# Minibinder design against a Triplophysa C2 domain-containing protein

The target is a C2 domain-containing protein from Triplophysa, possibly just one domain of it.

Target sequence: MAFLYDVRLAFLVMLMLAQHLELTSAGVRVTGLRAENLSGADPSGNQADAYVKVNCNGVFRSMTEHRTDTDDPQWSAEFIIKNCEVGDTLALEVWDKDLIFDDHLYTCIIELKSGSYRITCPNKYYGTLYFDYIMF

Starting binder sequence: MKKYKKEFKKVFKLVKKAKSLRIQRQLMQDYLLYMAHNGGSEAAKEAYRLMQKSQNMSDKEMMEFFARLVA

Predicted complex (target, then binder):
């Protein structure tokens, strides 16, 4: 039993170390995604079928489910975005889903700062996006 | 801006052919989004800076802003 080296034990230790390193990577957690008074891009002014794409420094990372039948959507999606750190640009794109081509409404752009923040991101034409972020 | 101005001017001229200011502003914002995703991190910073400055302008103000940018 001893302190003799066991290949299986060494392998398990390496796996646990790799998982620990992965879990401790720097990043941003995005939560509490919701909007108020959203409107669609088309001329009829009907309700947006809205979703949000999350980007870091211009690179797509994740997106929410879409929400219908409301001007005031709440999205259940929460994101852990690794390798998106203090000083990076987080961009949340608000989109209106369509059958063929989705329409970009506007983009909420934030320079990430250390800590935890509640963000309000208004647009004159399309409504107001709200979300929280925390740097880890 | 100077490294992006030549392409931006070409896009602006094409966009000005659209029928309405609302379509023109939408196309300019679509181009900025394209620039942010396809030009690398420095292009993304510049595109986002221009989006932040312009997204809450009226349609006319936004097109005047871009016209000055490419003059």
């Amino acid at each position: 039993m001893a302190f003799l080296y066991d290949v299986r034990l060494a392998f398990l230790v390496m796996l646990m170390l790799a998982q620990h390193l992965e879990l401790t990577s720097a990043g941003v957690r995005v939560t509490g995604l919701r909007a108020e008074n959203l409107s669609g891009a088309d001329p009829s002014g009907n309700q947006a079928d809205a979703y949000v794409k999350v980007n870091c420094n211009g690179v797509f990372r994740s997106m929410t489910e879409h929400r219908t039948d409301t001007d005031d959507p709440q999205w259940s999606a929460e994101f852990i975005i690794k390798n998106c750190e203090v000083g990076d640009t987080l961009a949340l794109e608000v989109w209106d889903k369509d059958l063929i081509f989705d329409d970009h409404l506007y983009t909420c752009i934030i320079e990430l700062k250390s800590g935890s923040y509640r963000i309000t991101c208004p647009n004159k034409y399309y409504g107001t996006l709200y979300f929280d972020y925390i740097m880890f | 801006m100077k490294k992006y101005k030549k392409e931006f001017k070409k896009v602006f001229k094409l966009v000005k052919k659209a029928k309405s200011l609302r379509i023109q502003r939408q196309l300019m914002q679509d181009y900025l989004l394209y620039m942010a995703h396809n030009g690398g991190s420095e292009a993304a910073k510049e595109a986002y800076r221009l989006m932040q400055k312009s997204q809450n302008m009226s349609d006319k103000e936004m097109m005047e802003f871009f016209a000055r940018l490419v003059a």

All structures and binding outcomes here are computational estimates, and none has been measured.

## 1. Y48→L

Binder Y48, on helix 3, packs against target G58, T89, A91 and I109. Introduced into the binder, Y48→L gives a predicted affinity that is severely compromised. Leucine keeps only T89 and I109, suggesting that the patch needs the ring's breadth. The starting binder remains the parent sequence.

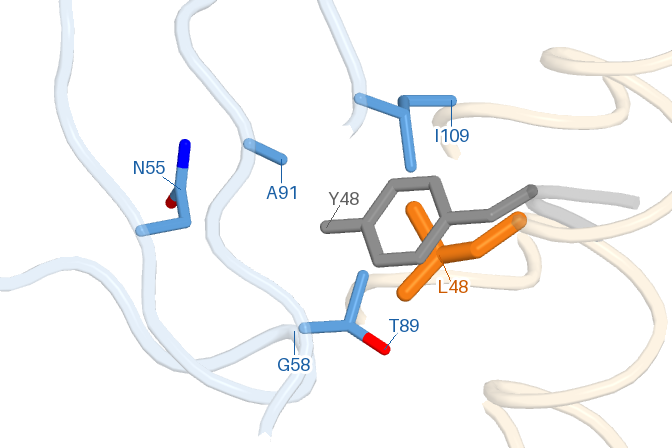
Y48→L near target N55, G58, T89, A91 and I109, with the old side chain gray, the new one orange and target residues blue. The close-ups each come from a single predicted structure, whose polar contacts are dashed; a bond that most other predictions lack is treated as absent in the text.

## 2. D30→Q, Y34→F, S58→P

On binder helix 2, D30 grazes target H104 and Y34 has no stable contact. Binder loop residue S58 brushes target K124 and Y125. Think of these edits as a predicted downgrade to binding. Q30 and F34 add nothing, P58 brushes only Y125, and binder M51 gains packing on target T107. Proline may constrain the loop, but the contacts do not explain the drop.

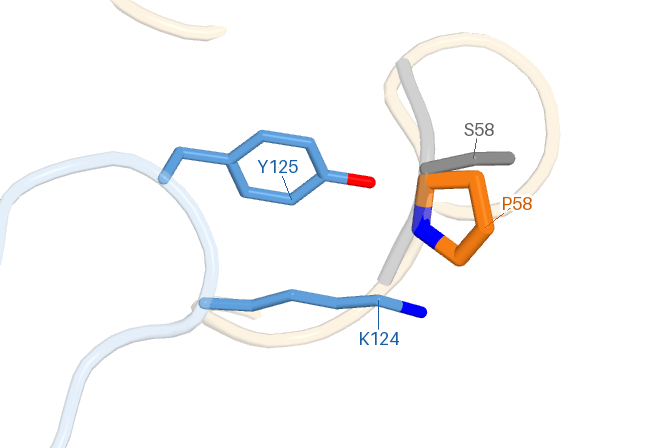
S58→P near target K124 and Y125.

## 3. D30→E, M51→Q, D59→R

Binder M51, on helix 3, packs against target I109, while D30 and helix 4's D59 skim target H104 and Y125, respectively. Together the edits sharply weaken predicted binding. Q51 hydrogen-bonds to target T107, E30 and R59 have no lasting contacts, and the binder shifts, pulling its H37 from target N55 and G58. Lost nonpolar packing may contribute, though no edit is isolated.

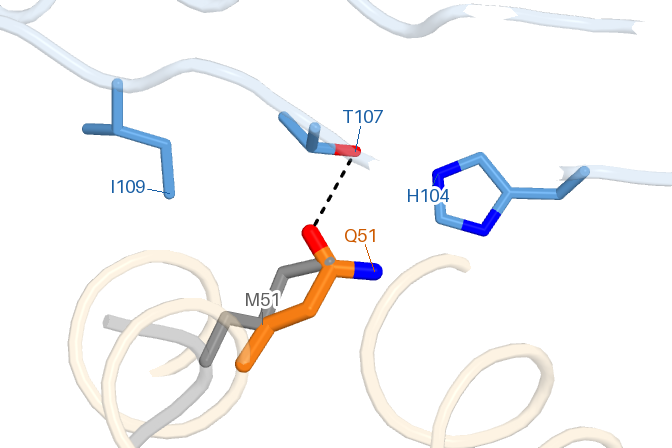
M51→Q near target H104, T107 and I109.

## 4. Q55→V

Binder loop residue Q55 hydrogen-bonds to the backbone of target T107 and, through its own backbone, to target N123. With Q55→V, predicted affinity is badly compromised. Valine keeps the N123 bond but has no polar group to reach T107, a likely cause. Neighboring contacts rearrange, and binder H37 again loses target N55 and G58.

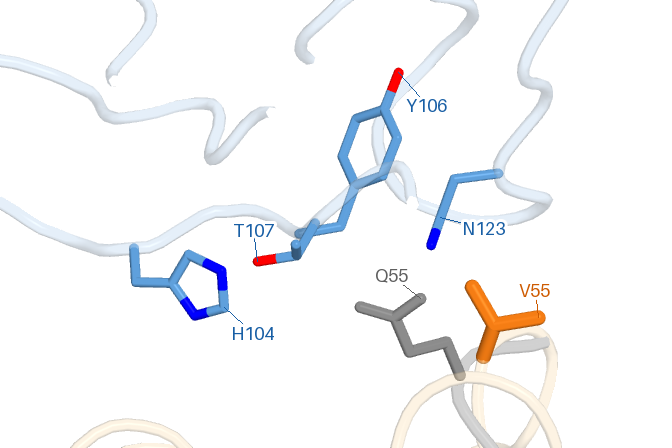
Q55→V near target H104, Y106, T107 and N123.

## 5. Q26→S

Binder Q26, on helix 2, lightly touches target A41 and Y126. Think of Q26→S as a neutral edit for predicted binding. Serine makes no stable contact, so those touches probably contribute little. The edit is not kept.

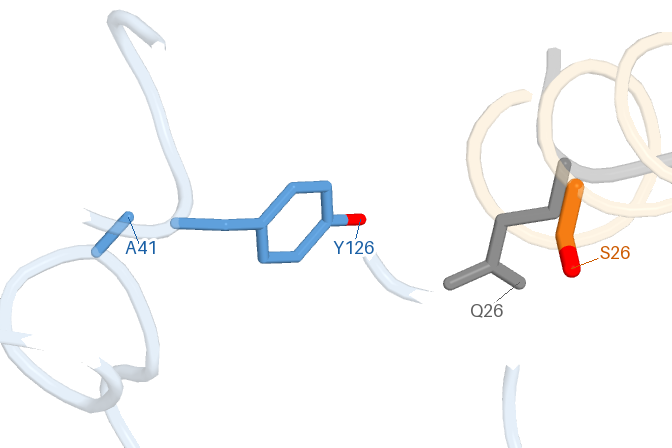
Q26→S near target A41 and Y126.

## 6. L33→M, A36→D, Y48→D

On binder helix 2, L33 packs against target E93, W95 and H104, and A36 grazes target G58. Binder Y48 covers the patch around target A91. These edits greatly weaken predicted binding, and no reliable complex emerges. Aspartate at 48 plausibly puts a charge on a largely nonpolar surface, but the other edits may share the blame.

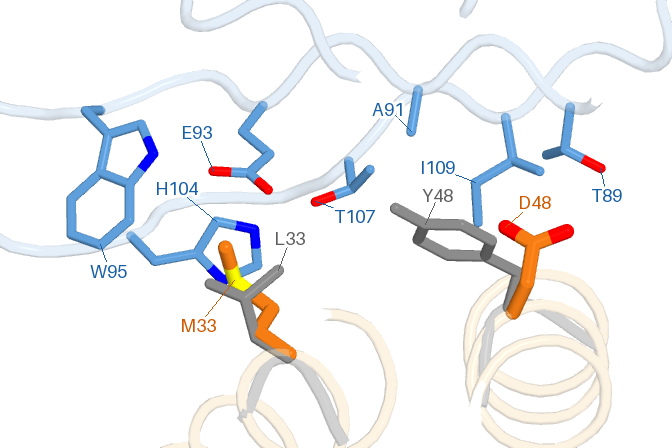
L33→M and Y48→D overlaid on the parent's pose, near target T89, A91, E93, W95, H104, T107 and I109.

## 7. Q26→I, H37→W, Q55→E

Binder H37, on helix 2, packs against target N55 and hydrogen-bonds to target E93 and the G58 backbone. Binder Q26 is peripheral, and Q55 bonds to target T107 and N123. In this variant, predicted affinity is severely compromised, with no dependable pose. Tryptophan may crowd its site, and glutamate lacks glutamine's hydrogen-bond donor, but neither is tested alone.

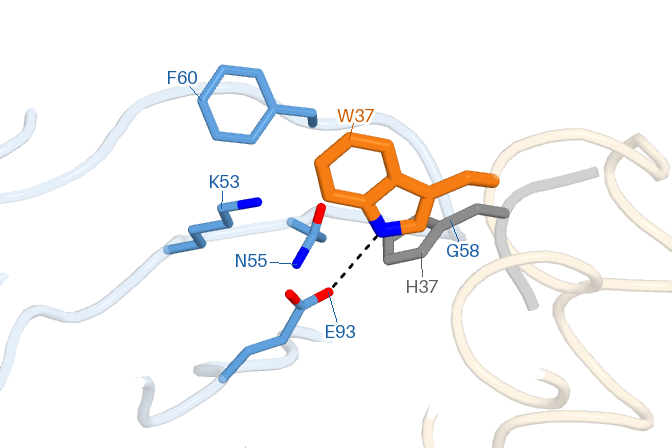
H37→W near target K53, N55, G58, F60 and E93.

## 8. L33→I

Binder L33 rests on target E93, W95 and H104. Think of L33→I as a major downgrade to predicted binding. Isoleucine keeps E93 and H104 but loses W95. Branching closer to the backbone probably leaves it the wrong shape to meet the indole, despite its equal size.

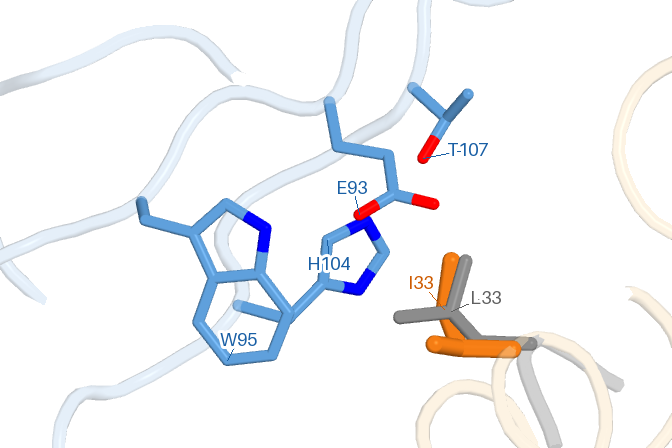
L33→I near target E93, W95, H104 and T107.

## 9. L33→K, A44→L, Y48→A

Binder L33 and Y48 pack around target W95 and I109, respectively, while A44, on helix 3, brushes target N57 and G58. The edits weaken predicted binding drastically, leaving the binder's placement uncertain. A charge at 33 and a missing ring at 48 probably undermine both packing sites, consistent with the single edits there.

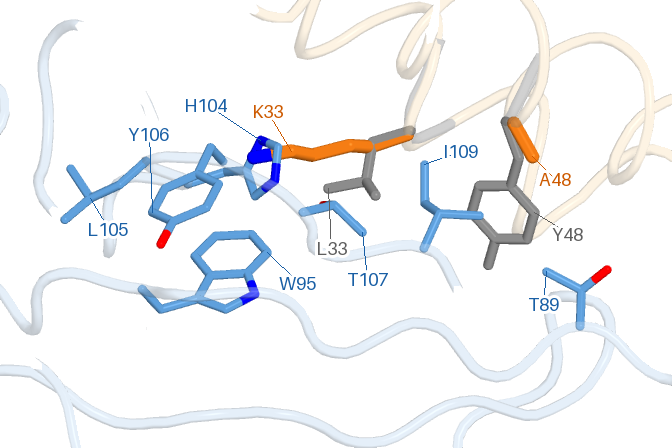
Y48→A and L33→K overlaid on the parent's pose, near target T89, W95, H104, L105, Y106, T107 and I109.

## 10. R25→Y, M51→L, N56→L

Binder R25, on helix 2, packs against target Y125, and M51 against target I109. Binder loop residue N56 hydrogen-bonds to the target K124 backbone. Introduced together, the edits give a predicted affinity that is heavily compromised, with no trustworthy pose. Leucine cannot supply asparagine's side-chain bond, which may be part of the reason.

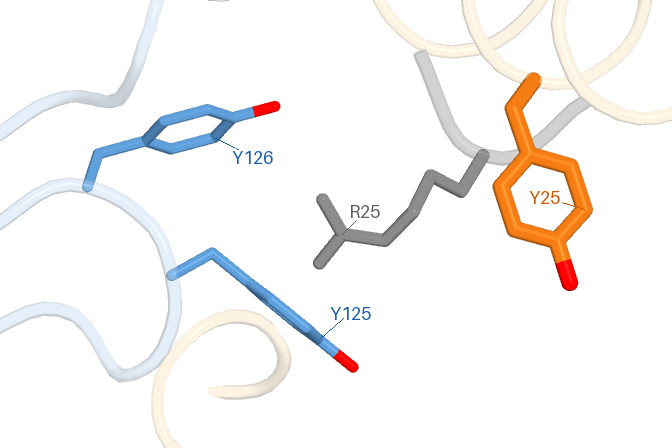
R25→Y overlaid on the parent's pose, near target Y125 and Y126.

## 11. I23→M, Q29→S, D30→Q

On binder helix 2, I23 and Q29 have no stable target contact, and D30 grazes target H104. Think of these edits as a predicted upgrade to binding. S29 hydrogen-bonds to H104, Q30 packs on target W95 and bonds to the D102 backbone, and M23 stays off the target. Binder R22, Q26 and N56 gain contacts with target A41, D103 and K124, respectively, while R25 leaves Y125.

Removing a negative charge near target D102 and D103 may help. However, D30→Q makes neither new contact in variant 2, so its value seems to depend on the accompanying edits. This variant becomes the parent sequence.

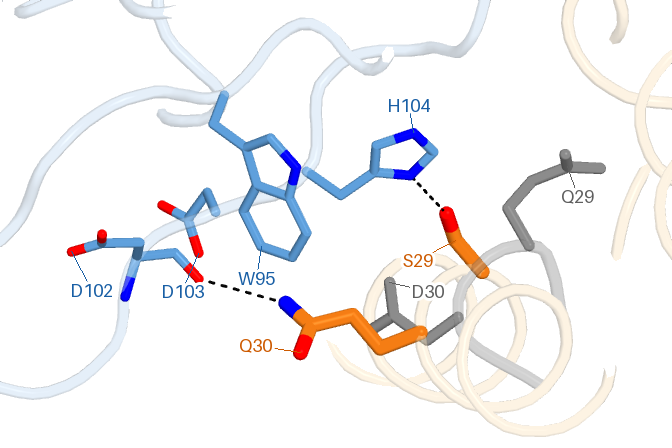
D30→Q and Q29→S near target W95, D102, D103 and H104.

## 12. A36→L, A44→L, Q52→L

Binder A36 skims target G58, A44 skims N57 and G58, and Q52, on helix 3, packs against target I109. The three leucines weaken predicted binding. L36 packs on G58, L44 on N57 and L52 on I109, while binder Y48 loses G58. The added packing does not pay off, and the contacts leave the reason unclear.

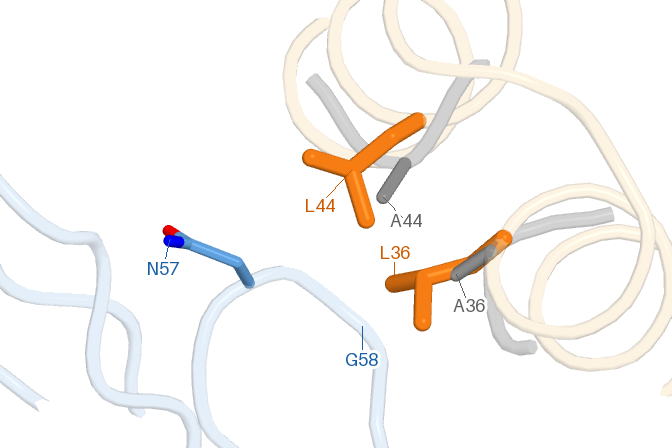
A44→L and A36→L near target N57 and G58.

## 13. R25→A, M51→Y, Q52→L

In this parent sequence, binder R25 packs against target Y126 and hydrogen-bonds to the L105 backbone. Binder M51 and Q52 both rest on target I109. With these edits, predicted affinity is severely compromised, and no reliable pose is found. Alanine cannot match arginine's reach and tyrosine may crowd I109, but their effects cannot be separated.

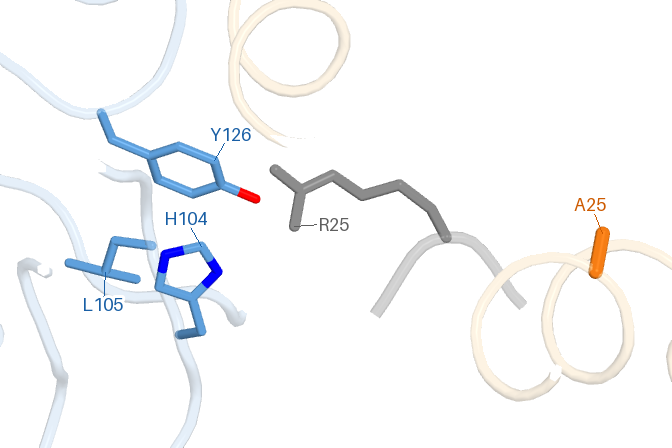
R25→A overlaid on the parent's pose, near target H104, L105 and Y126.

## 14. A44→W

Binder A44 only brushes the target loop at N57 and G58. Think of A44→W as an upgrade to predicted binding. Tryptophan packs on target N57, G58 and T89 and hydrogen-bonds to the N57 backbone, although binder Y48 gives up G58. A broad ring with its own donor seems well suited to this loop. This variant becomes the parent sequence.

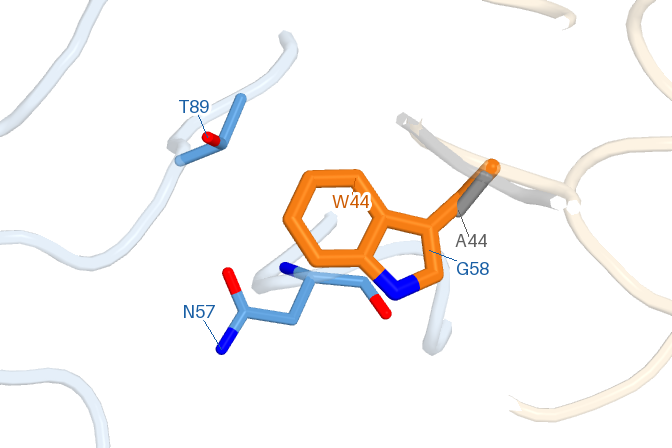
A44→W near target N57, G58 and T89.

## 15. H37→Q

Binder H37 packs against target N55 and bonds to target E93 and the G58 backbone. H37→Q leaves predicted binding essentially unchanged. Glutamine hydrogen-bonds to N55 instead, and binder Y48 regains G58, which may offset the lost contacts. The parent sequence keeps H37.

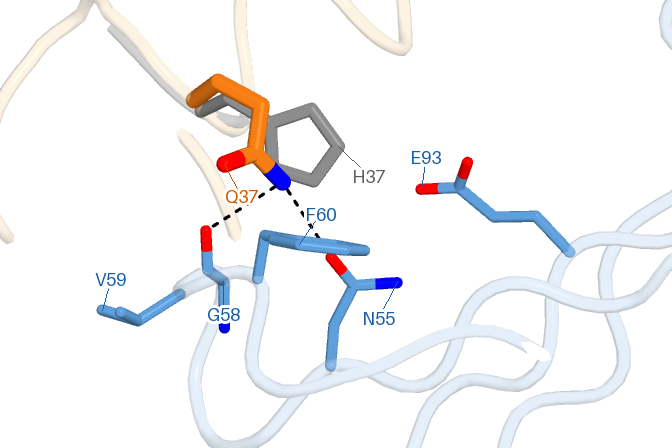
H37→Q near target N55, G58, V59, F60 and E93.

## 16. R25→I, Q30→M, S58→I

Binder R25 packs on target Y126, Q30 engages target W95 and D102, and the backbone of S58 bonds to target Y125. Introduced into the binder, these edits give a predicted affinity that is greatly compromised, with no credible pose. Losing Q30's hydrogen bond or R25's reach could each contribute.

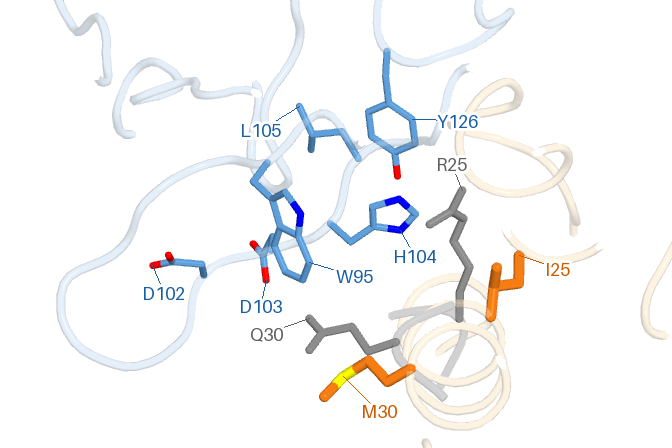
Q30→M and R25→I overlaid on the parent's pose, near target W95, D102, D103, H104, L105 and Y126.

## 17. F8→L

Binder F8, on helix 1, has no lasting target contact. Think of F8→L as a neutral edit for predicted binding. Leucine also stays clear of the target, the likely reason, though binder Q52 gains a bond to the target I109 backbone. The edit is not kept.

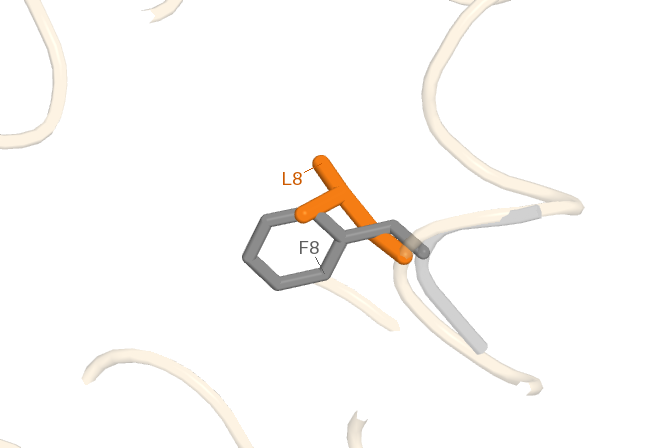
F8→L, with no target residue close enough to draw.

## What the predictions favor

The best design is variant 14, carrying I23→M, Q29→S, D30→Q and A44→W. Its interface is confidently modelled, and it is predicted to bind better than the starting binder.

Final binder sequence: MKKYKKEFKKVFKLVKKAKSLRMQRQLMSQYLLYMAHNGGSEAWKEAYRLMQKSQNMSDKEMMEFFARLVA

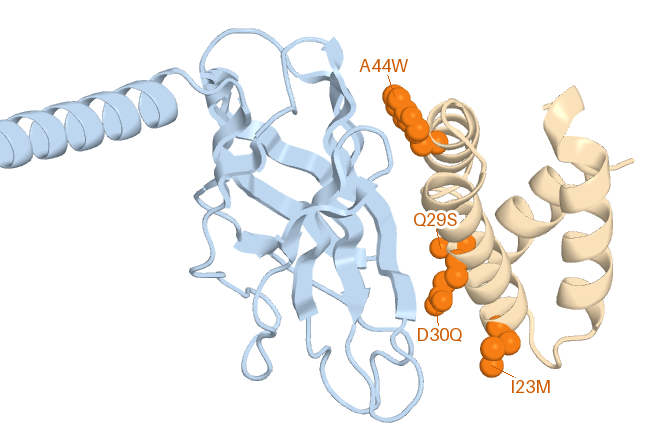
The final complex, with the target pale blue, the binder pale orange and side chains that differ from the start as orange spheres.

The predictions favor closely fitted packing on the target's strands: leucine at binder 33 against target E93, W95 and H104, and tyrosine at 48 over target T89, A91 and I109. Tryptophan at 44 extends this surface to the target's N57–G58 loop.

Around that packing, they favor polar side chains that hydrogen-bond. Binder Q55 reaches the target T107 backbone, and S29 and Q30, supported only as a set with M23, engage target H104 and D102. Position 37 accepts histidine or glutamine near target N55. Binder R25, M51 and N56 are prudent to keep, though they are only ever changed alongside other residues.

The predictions argue against a smaller side chain at 48, isoleucine at 33 and valine at 55. Combinations that put charge into the packing sites, or swap several polar interface residues for nonpolar ones, are also best avoided.